# Designing a minibinder against an archaeal AbrB family transcriptional regulator

Target sequence: MPKTILTHLDDKYRVTIPRELREAIGLKRGSSLLLSLDESRRVVFLTPIENPQNLYSMRIVLKDRPGALAEAAKRLADFGVDIFLSESRTLSRGSLAEWSLLIDLSGLKISQKEFVKGISHPPVLEVYLEPLRWEEF

Starting binder: MRRRRSRGRDEDYVRYSLEFEGNPALLAELQELFYELFYDRRVRFFRLGRRRQRFEAEVPVEDEAAADRAFERARREVRRRLRRQ

Computed backbone of the complex, before any changes:
Amino acid sequence: MPKTILTHLDDKYRVTIPRELREAIGLKRGSSLLLSLDESRRVVFLTPIENPQNLYSMRIVLKDRPGALAEAAKRLADFGVDIFLSESRTLSRGSLAEWSLLIDLSGLKISQKEFVKGISHPPVLEVYLEPLRWEEF
Amino acid sequence: MRRRRSRGRDEDYVRYSLEFEGNPALLAELQELFYELFYDRRVRFFRLGRRRQRFEAEVPVEDEAAADRAFERARREVRRRLRRQ
């Protein structure tokens, strides 16, 4: 049987993660958690993060053509950048697409400035990179 | 096998999803594959652990036939690549 525990929120919407669940996923006091919303299933995932200082929010604007997203994804992988979450969508059909990502830069061997420059060529048109903000995600 | 097609009905869209497990390099390759096959769709990936991720796509119902074919091609390729692992 999967580990399943029923609990409830307090007056301030807080919950203690039960010990059995904490131990199963390796949570310790002071552990960092990534909270990710899956709107379609109405679920929030709690993911332990070992090195939260390496997590970045990135937004990429690129040409909306076959292969563009796959090329961009390969560039990130080639730089050692791991993608935790991503979502792509069309901004203007046949013209522009937007790619929103949560990435882990712990494998990056060059500066962030050099990384952004290294991926910012067609079909990638614009790149925005900033640290993931606490308490907003 | 832990892969399955899923279609949710919400107004004008069909949803596709697949969870798969593999080494990190394979997960990255599979992201590239799905982005190639669904390049003009709303595509999402969720990392569920070091070796596990979930693919999702939403497609307008008028494009369902083409999306079904793309999803079936993707599922076959996922199966093929997982066998090499």

All structures and binding outcomes here are predictions from modeled interfaces, not measurements.

## Design 1: Y39M

As a result of Y39M, predicted affinity decreased. The binder's loop residue Tyr39 had rested against target Arg65 and Pro66, whereas the variant could not be placed reliably. A flat ring probably suited the proline surface better than a flexible methionine. The starting binder remained the parent.

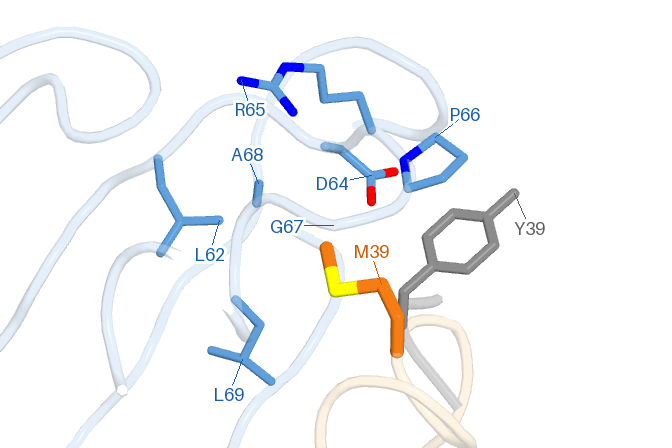
Y39M near target Arg65 and Pro66, with the old side chain gray, the new one orange and target residues blue. These views use one predicted model apiece and draw its polar contacts as dashes; some don't hold up in repeat predictions, and the text doesn't count them.

## Design 2: Q31N

Upon Q31N, the complex was predicted to form about as readily. Gln31, in the binder's first helix, only grazed target Ile83, so shortening it probably sacrificed little. Asn31 made no lasting contact and was not kept.

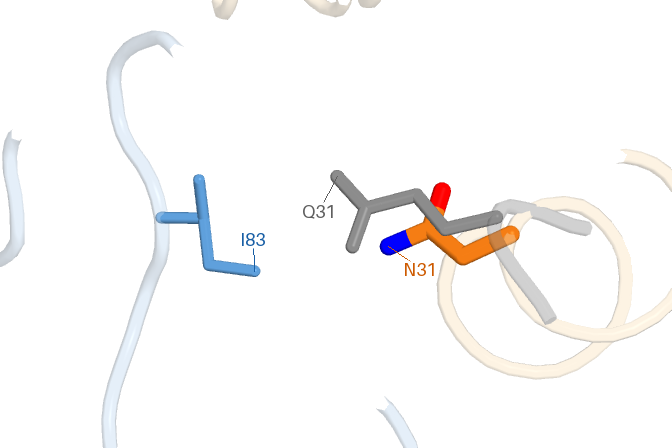
Q31N beside target Ile83.

## Design 3: D40L/L48V

D40L/L48V was evaluated for binding, and the computed call was unfavorable. The binder's loop residue Asp40 had brushed target Asp64 and Thr90, while Leu48, on its third strand, had leaned on target Phe45. No dependable pose emerged. A hydrophobic side chain beside polar residues or the shorter reach of valine could have been responsible.

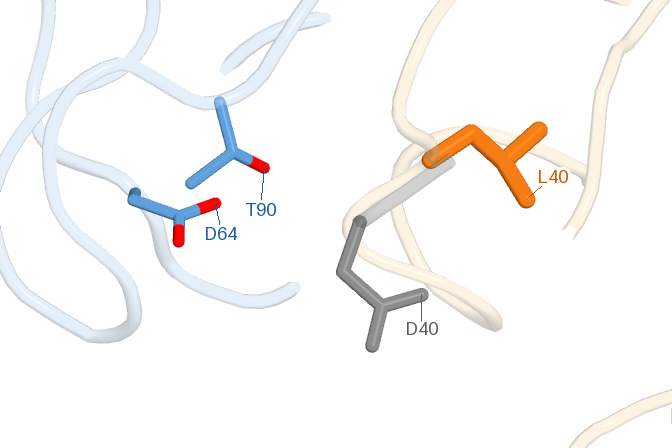
D40L, laid onto the parent's pose, near target Asp64 and Thr90.

## Design 4: E32D/Y35F

For E32D/Y35F, the predicted outcome was a loss of affinity. On the binder's helix, Glu32 had lain against target Ala73 and Lys74. Tyr35 had touched target Leu69, Ala70 and Trp99 and hydrogen-bonded to Ser86 and Trp99. The replacements shortened the acid and removed the hydroxyl, but the variant's placement was uncertain and their effects could not be separated.

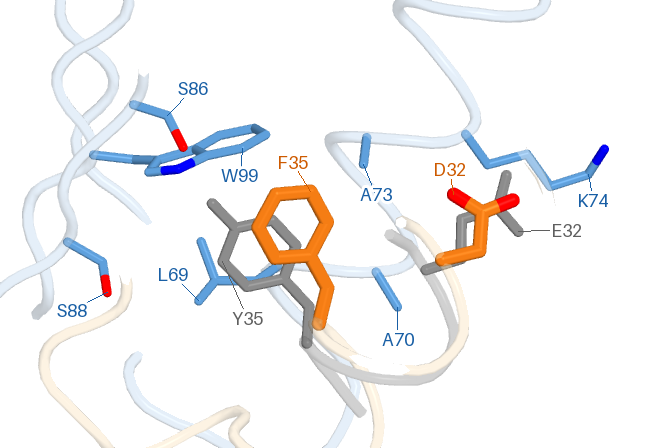
E32D/Y35F near target Ala73, Lys74, Ser86 and Trp99.

## Design 5: R44E

Variant R44E behaved as a severely compromised binder in the model. Arg44, on the binder's third strand, had formed a salt bridge with target Glu87. Reversing its charge likely turned attraction into repulsion, and no convincing complex was found.

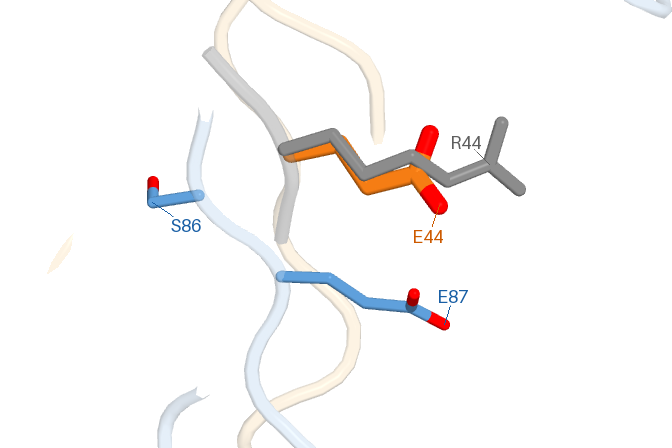
R44E beside target Ser86 and Glu87.

## Design 6: R44Y/F46Y

When R44Y/F46Y was introduced, the prediction was looser binding. Tyrosine could not supply the charge that binder Arg44 had offered target Glu87, and the other replacement added a hydroxyl to the ring that had contacted target Leu85. Either may have mattered, as the pose was unresolved.

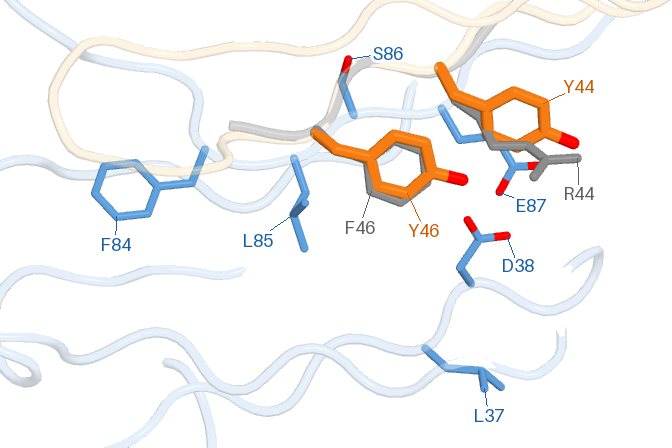
R44Y/F46Y near target Leu85 and Glu87.

## Design 7: F46W

As a result of F46W, predicted affinity roughly held. The larger ring kept target Leu85 and also reached target Asp38 and Phe45. Binder Arg42 and Arg54, however, lost their packing against target Glu87 and Arg41, respectively, perhaps offsetting the gain. The parent was retained.

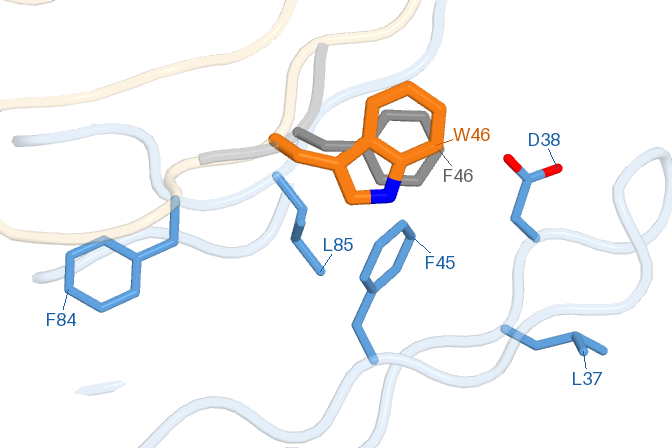
F46W near target Asp38, Phe45 and Leu85.

## Design 8: Q31H/F45Y

Upon Q31H/F45Y, the modeled complex formed more readily. Where Gln31 had skimmed target Ile83, His31 hydrogen-bonded to target Ser86. Binder Tyr45 preserved the backbone pairing with Ser86 and now also lay across target Ile83, Phe84 and Leu85. Elsewhere, binder Asp40 gained a salt bridge with target Arg93. A closer fit along the target's strand plausibly helped, though neither replacement was tested alone. This design became the parent.

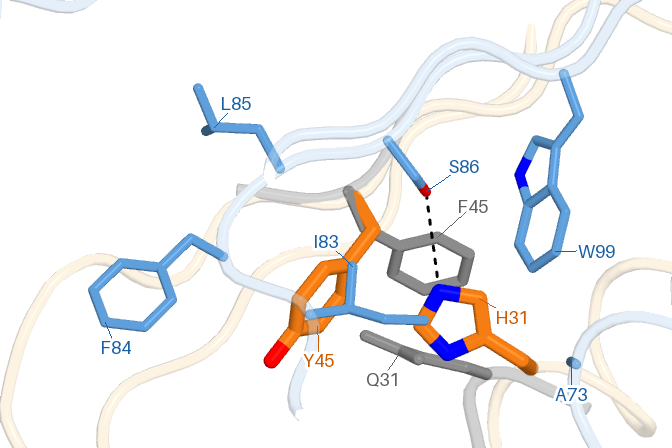
Q31H/F45Y near target Ile83, Phe84, Leu85 and Ser86.

## Design 9: Y35R/L48R

Y35R/L48R was assessed for binding, and the computed call was strongly unfavorable. In the parent, binder Tyr35 had nestled against target Leu69, Ser88 and Trp99, and binder Leu48 against target Phe45. Placing charges on these largely nonpolar surfaces was probably costly, although there was no trustworthy pose to confirm it.

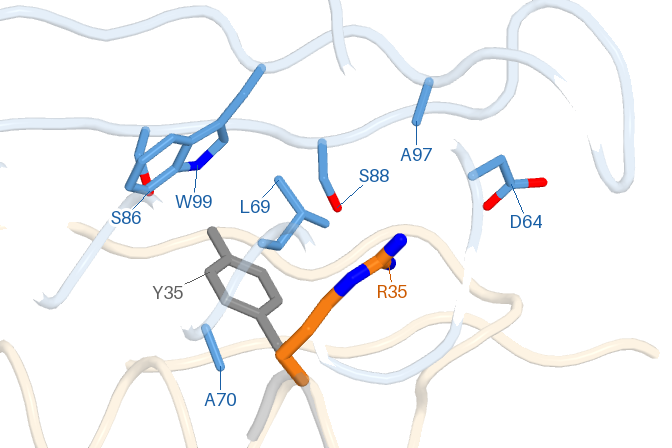
Y35R, laid onto the parent's pose, near target Leu69, Ser88 and Trp99.

## Design 10: Y39W/R47I

For Y39W/R47I, the predicted outcome was a large loss of affinity, with no reliable placement. Binder Arg47 had formed a salt bridge with target Asp82, hydrogen-bonded to the Ile83 backbone and paired with Phe84. Isoleucine could keep backbone pairing but not the salt bridge. Tryptophan may also have fitted poorly where Tyr39 had met target Arg65 and Pro66.

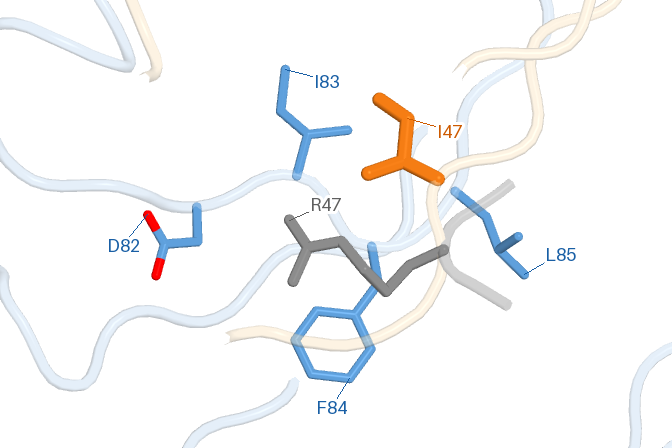
R47I beside target Asp82, Ile83 and Phe84.

## Design 11: L27F/R44Y

Variant L27F/R44Y behaved as a much poorer binder in the model. On the binder's helix, Phe27 kept leucine's contact with target Ile83 and added Trp99. Tyr44 still touched target Glu87, but without a salt bridge. Every design that removed Arg44 fared worse, suggesting that the missing charge contributed here too.

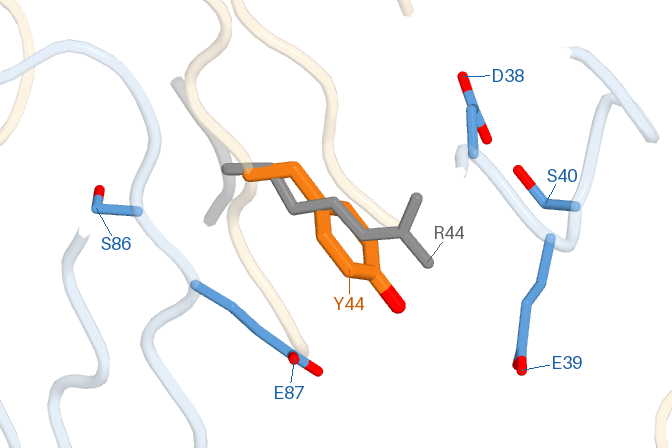
R44Y near target Ser86 and Glu87.

## Design 12: Y35H

With Y35H in place, the prediction was tighter binding. Binder His35 retained target Leu69 but gave up tyrosine's contacts with Ser88 and Trp99, including the hydrogen bond to Trp99. Binder Asp40 also came close to the like-charged target Asp64. These contacts did not explain the improvement, though a smaller ring may have fitted more easily. The design became the parent.

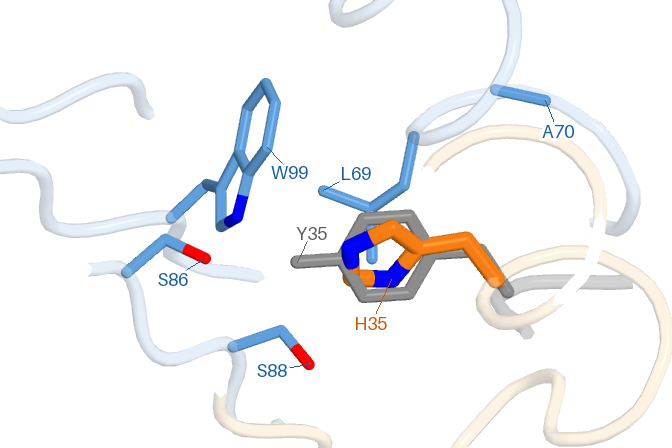
Y35H near target Leu69, Ser88 and Trp99.

## Design 13: V43S/Y45F

As a result of V43S/Y45F, predicted affinity fell sharply. Both binder residues kept their backbone pairing, Ser43 with target Ser88 and Phe45 with target Ser86. However, Phe45 lacked tyrosine's packing across target Ile83, Phe84 and Leu85, and the binder's helix lost contact with Ile83 and Ala70. This echoed design 8, although serine, a weaker strand former than valine, may have shared the blame.

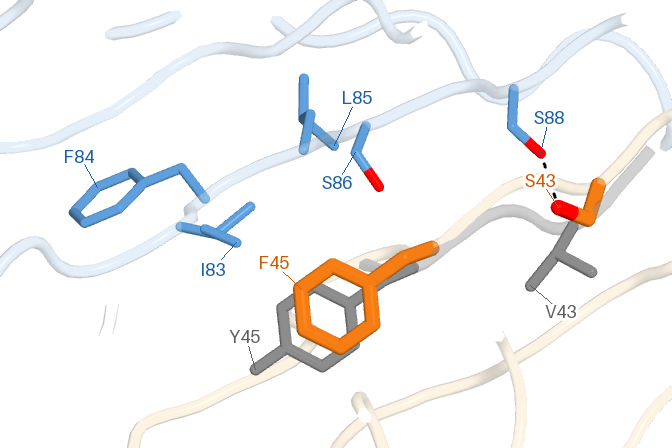
V43S/Y45F along target Ile83 to Ser86 and Ser88.

## Design 14: H31R/L48Y

Upon H31R/L48Y, the complex was predicted to form more readily. Binder Arg31 kept target Ile83 but lost histidine's Trp99 contact and Ser86 hydrogen bond. Binder Tyr48 stayed against target Phe45 and added a hydrogen bond to Asp38, which leucine could not make. Nearby, binder Arg54 and Glu56 gained hydrogen bonds to target Ser40. This polar network may have outweighed the losses, but neither replacement was isolated. Both passed into the new parent.

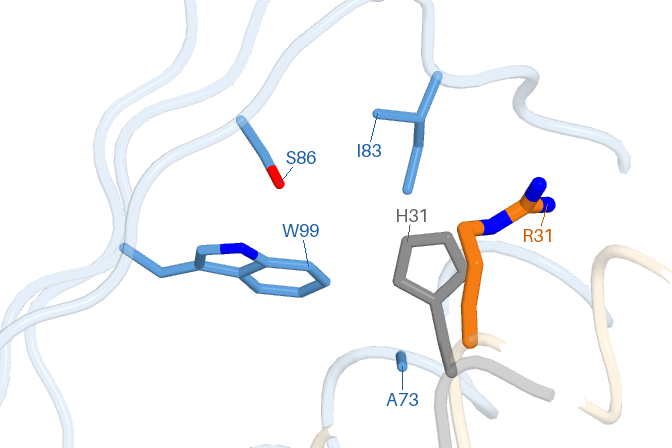
H31R near target Ile83, Ser86 and Trp99.

## Design 15: S6E/Y39K

S6E/Y39K was evaluated, and the computed call on binding was strongly unfavorable. Binder position 6, on the first strand, had no persistent target contact before or after. Lys39 kept target Pro66 but lost Arg65, plausibly because like charges repel. That made Y39K the likelier cause, though an indirect effect of Glu6 remained possible.

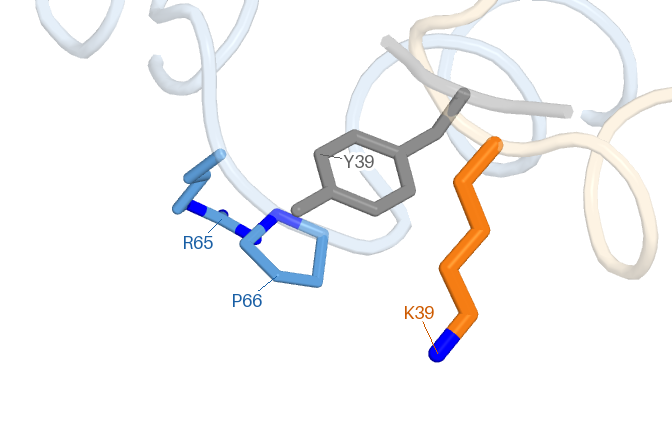
Y39K beside target Arg65 and Pro66.

## Design 16: Y48L/R54Y

For Y48L/R54Y, the predicted outcome was a loss of affinity. Binder Leu48 still met target Phe45 but could not hydrogen-bond to Asp38. Tyr54, on the binder's fourth strand, touched target Arg41 without arginine's charge conflict, but forfeited the Asp38 salt bridge and Ser40 hydrogen bond. Those polar links apparently counted for more than the repulsion relieved.

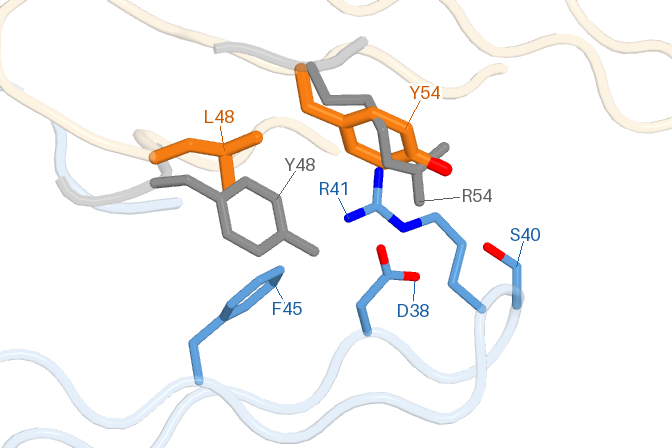
Y48L/R54Y near target Asp38, Ser40, Arg41 and Phe45.

## Design 17: R42P/E56H

Variant R42P/E56H was modeled as a badly compromised binder, without a credible pose. Proline removed binder Arg42's salt bridge with target Glu87 and may have distorted the pairing strand. Binder Glu56 had hydrogen-bonded to target Ser40 while sitting near the like-charged Asp38, so histidine's own effect was unclear.

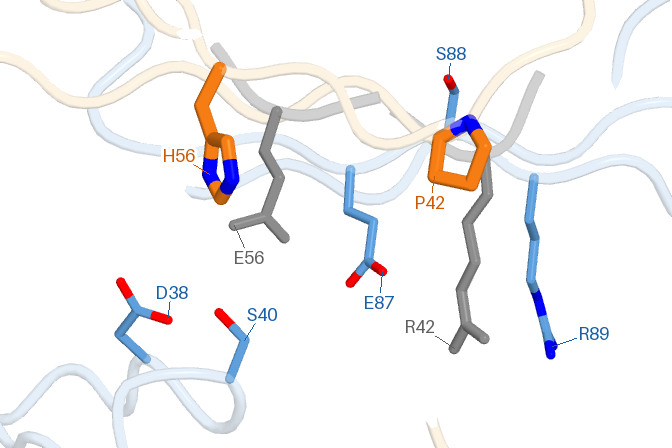
R42P/E56H near target Asp38, Ser40 and Glu87.

## Design 18: R31W

When R31W was introduced, the prediction was much looser binding. Binder Trp31 left target Ile83 for Leu69, Ala73 and Trp99. Meanwhile, binder His35 lost the Trp99 contact it had in the parent, and Glu32 lost target Lys74. The bulky ring may have crowded its helical neighbors, so the replacement was not carried forward.

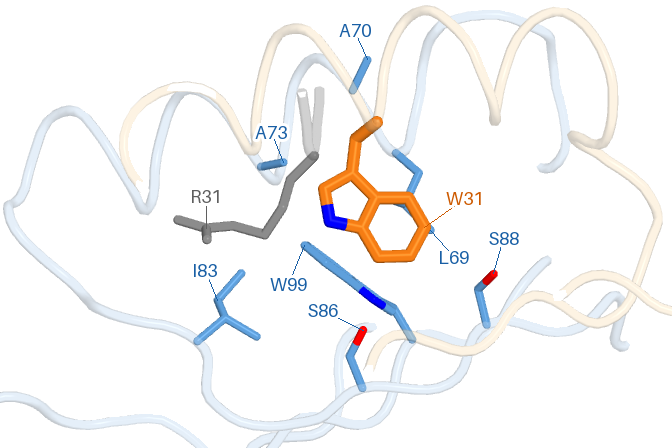
R31W near target Leu69, Ala73, Ile83 and Trp99.

## The final design and what the target favors

Design 14 was the best overall, carrying Q31R/Y35H/F45Y/L48Y relative to the start. It was predicted to bind far better than the starting binder, with a confidently modeled interface.

Final binder: MRRRRSRGRDEDYVRYSLEFEGNPALLAELRELFHELFYDRRVRYFRYGRRRQRFEAEVPVEDEAAADRAFERARREVRRRLRRQ

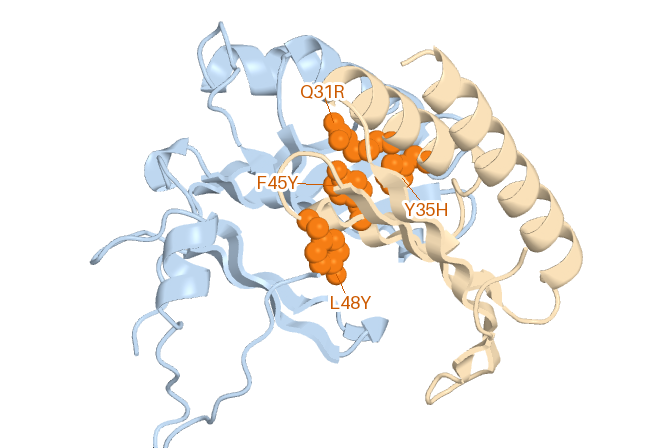
The whole final complex, with the target pale blue, the binder pale orange and side chains that differ from the start as orange spheres.

The predictions favored a binder strand whose backbone at positions 43, 45 and 47 paired with target Ser88, Ser86 and Phe84. Binder arginines at 42 and 44 complemented target Glu87, and another at 47 complemented Asp82. The best designs had tyrosine at 45, covering target Ile83 to Leu85, and an aromatic ring at 46 against Leu85. Binder Tyr48 and Arg54 supplied polar partners for target Asp38, with Tyr48 also meeting Phe45. Much of this evidence came from paired replacements.

On the binder's helix and loop, the predictions favored a slender side chain such as arginine at 31 against target Ile83, histidine at 35 beside Leu69 and Trp99, and tyrosine at 39 against Arg65 and Pro66. They argued against losing the positive charge at 44, putting proline in the pairing strand, replacing Tyr39, or placing tryptophan at 31.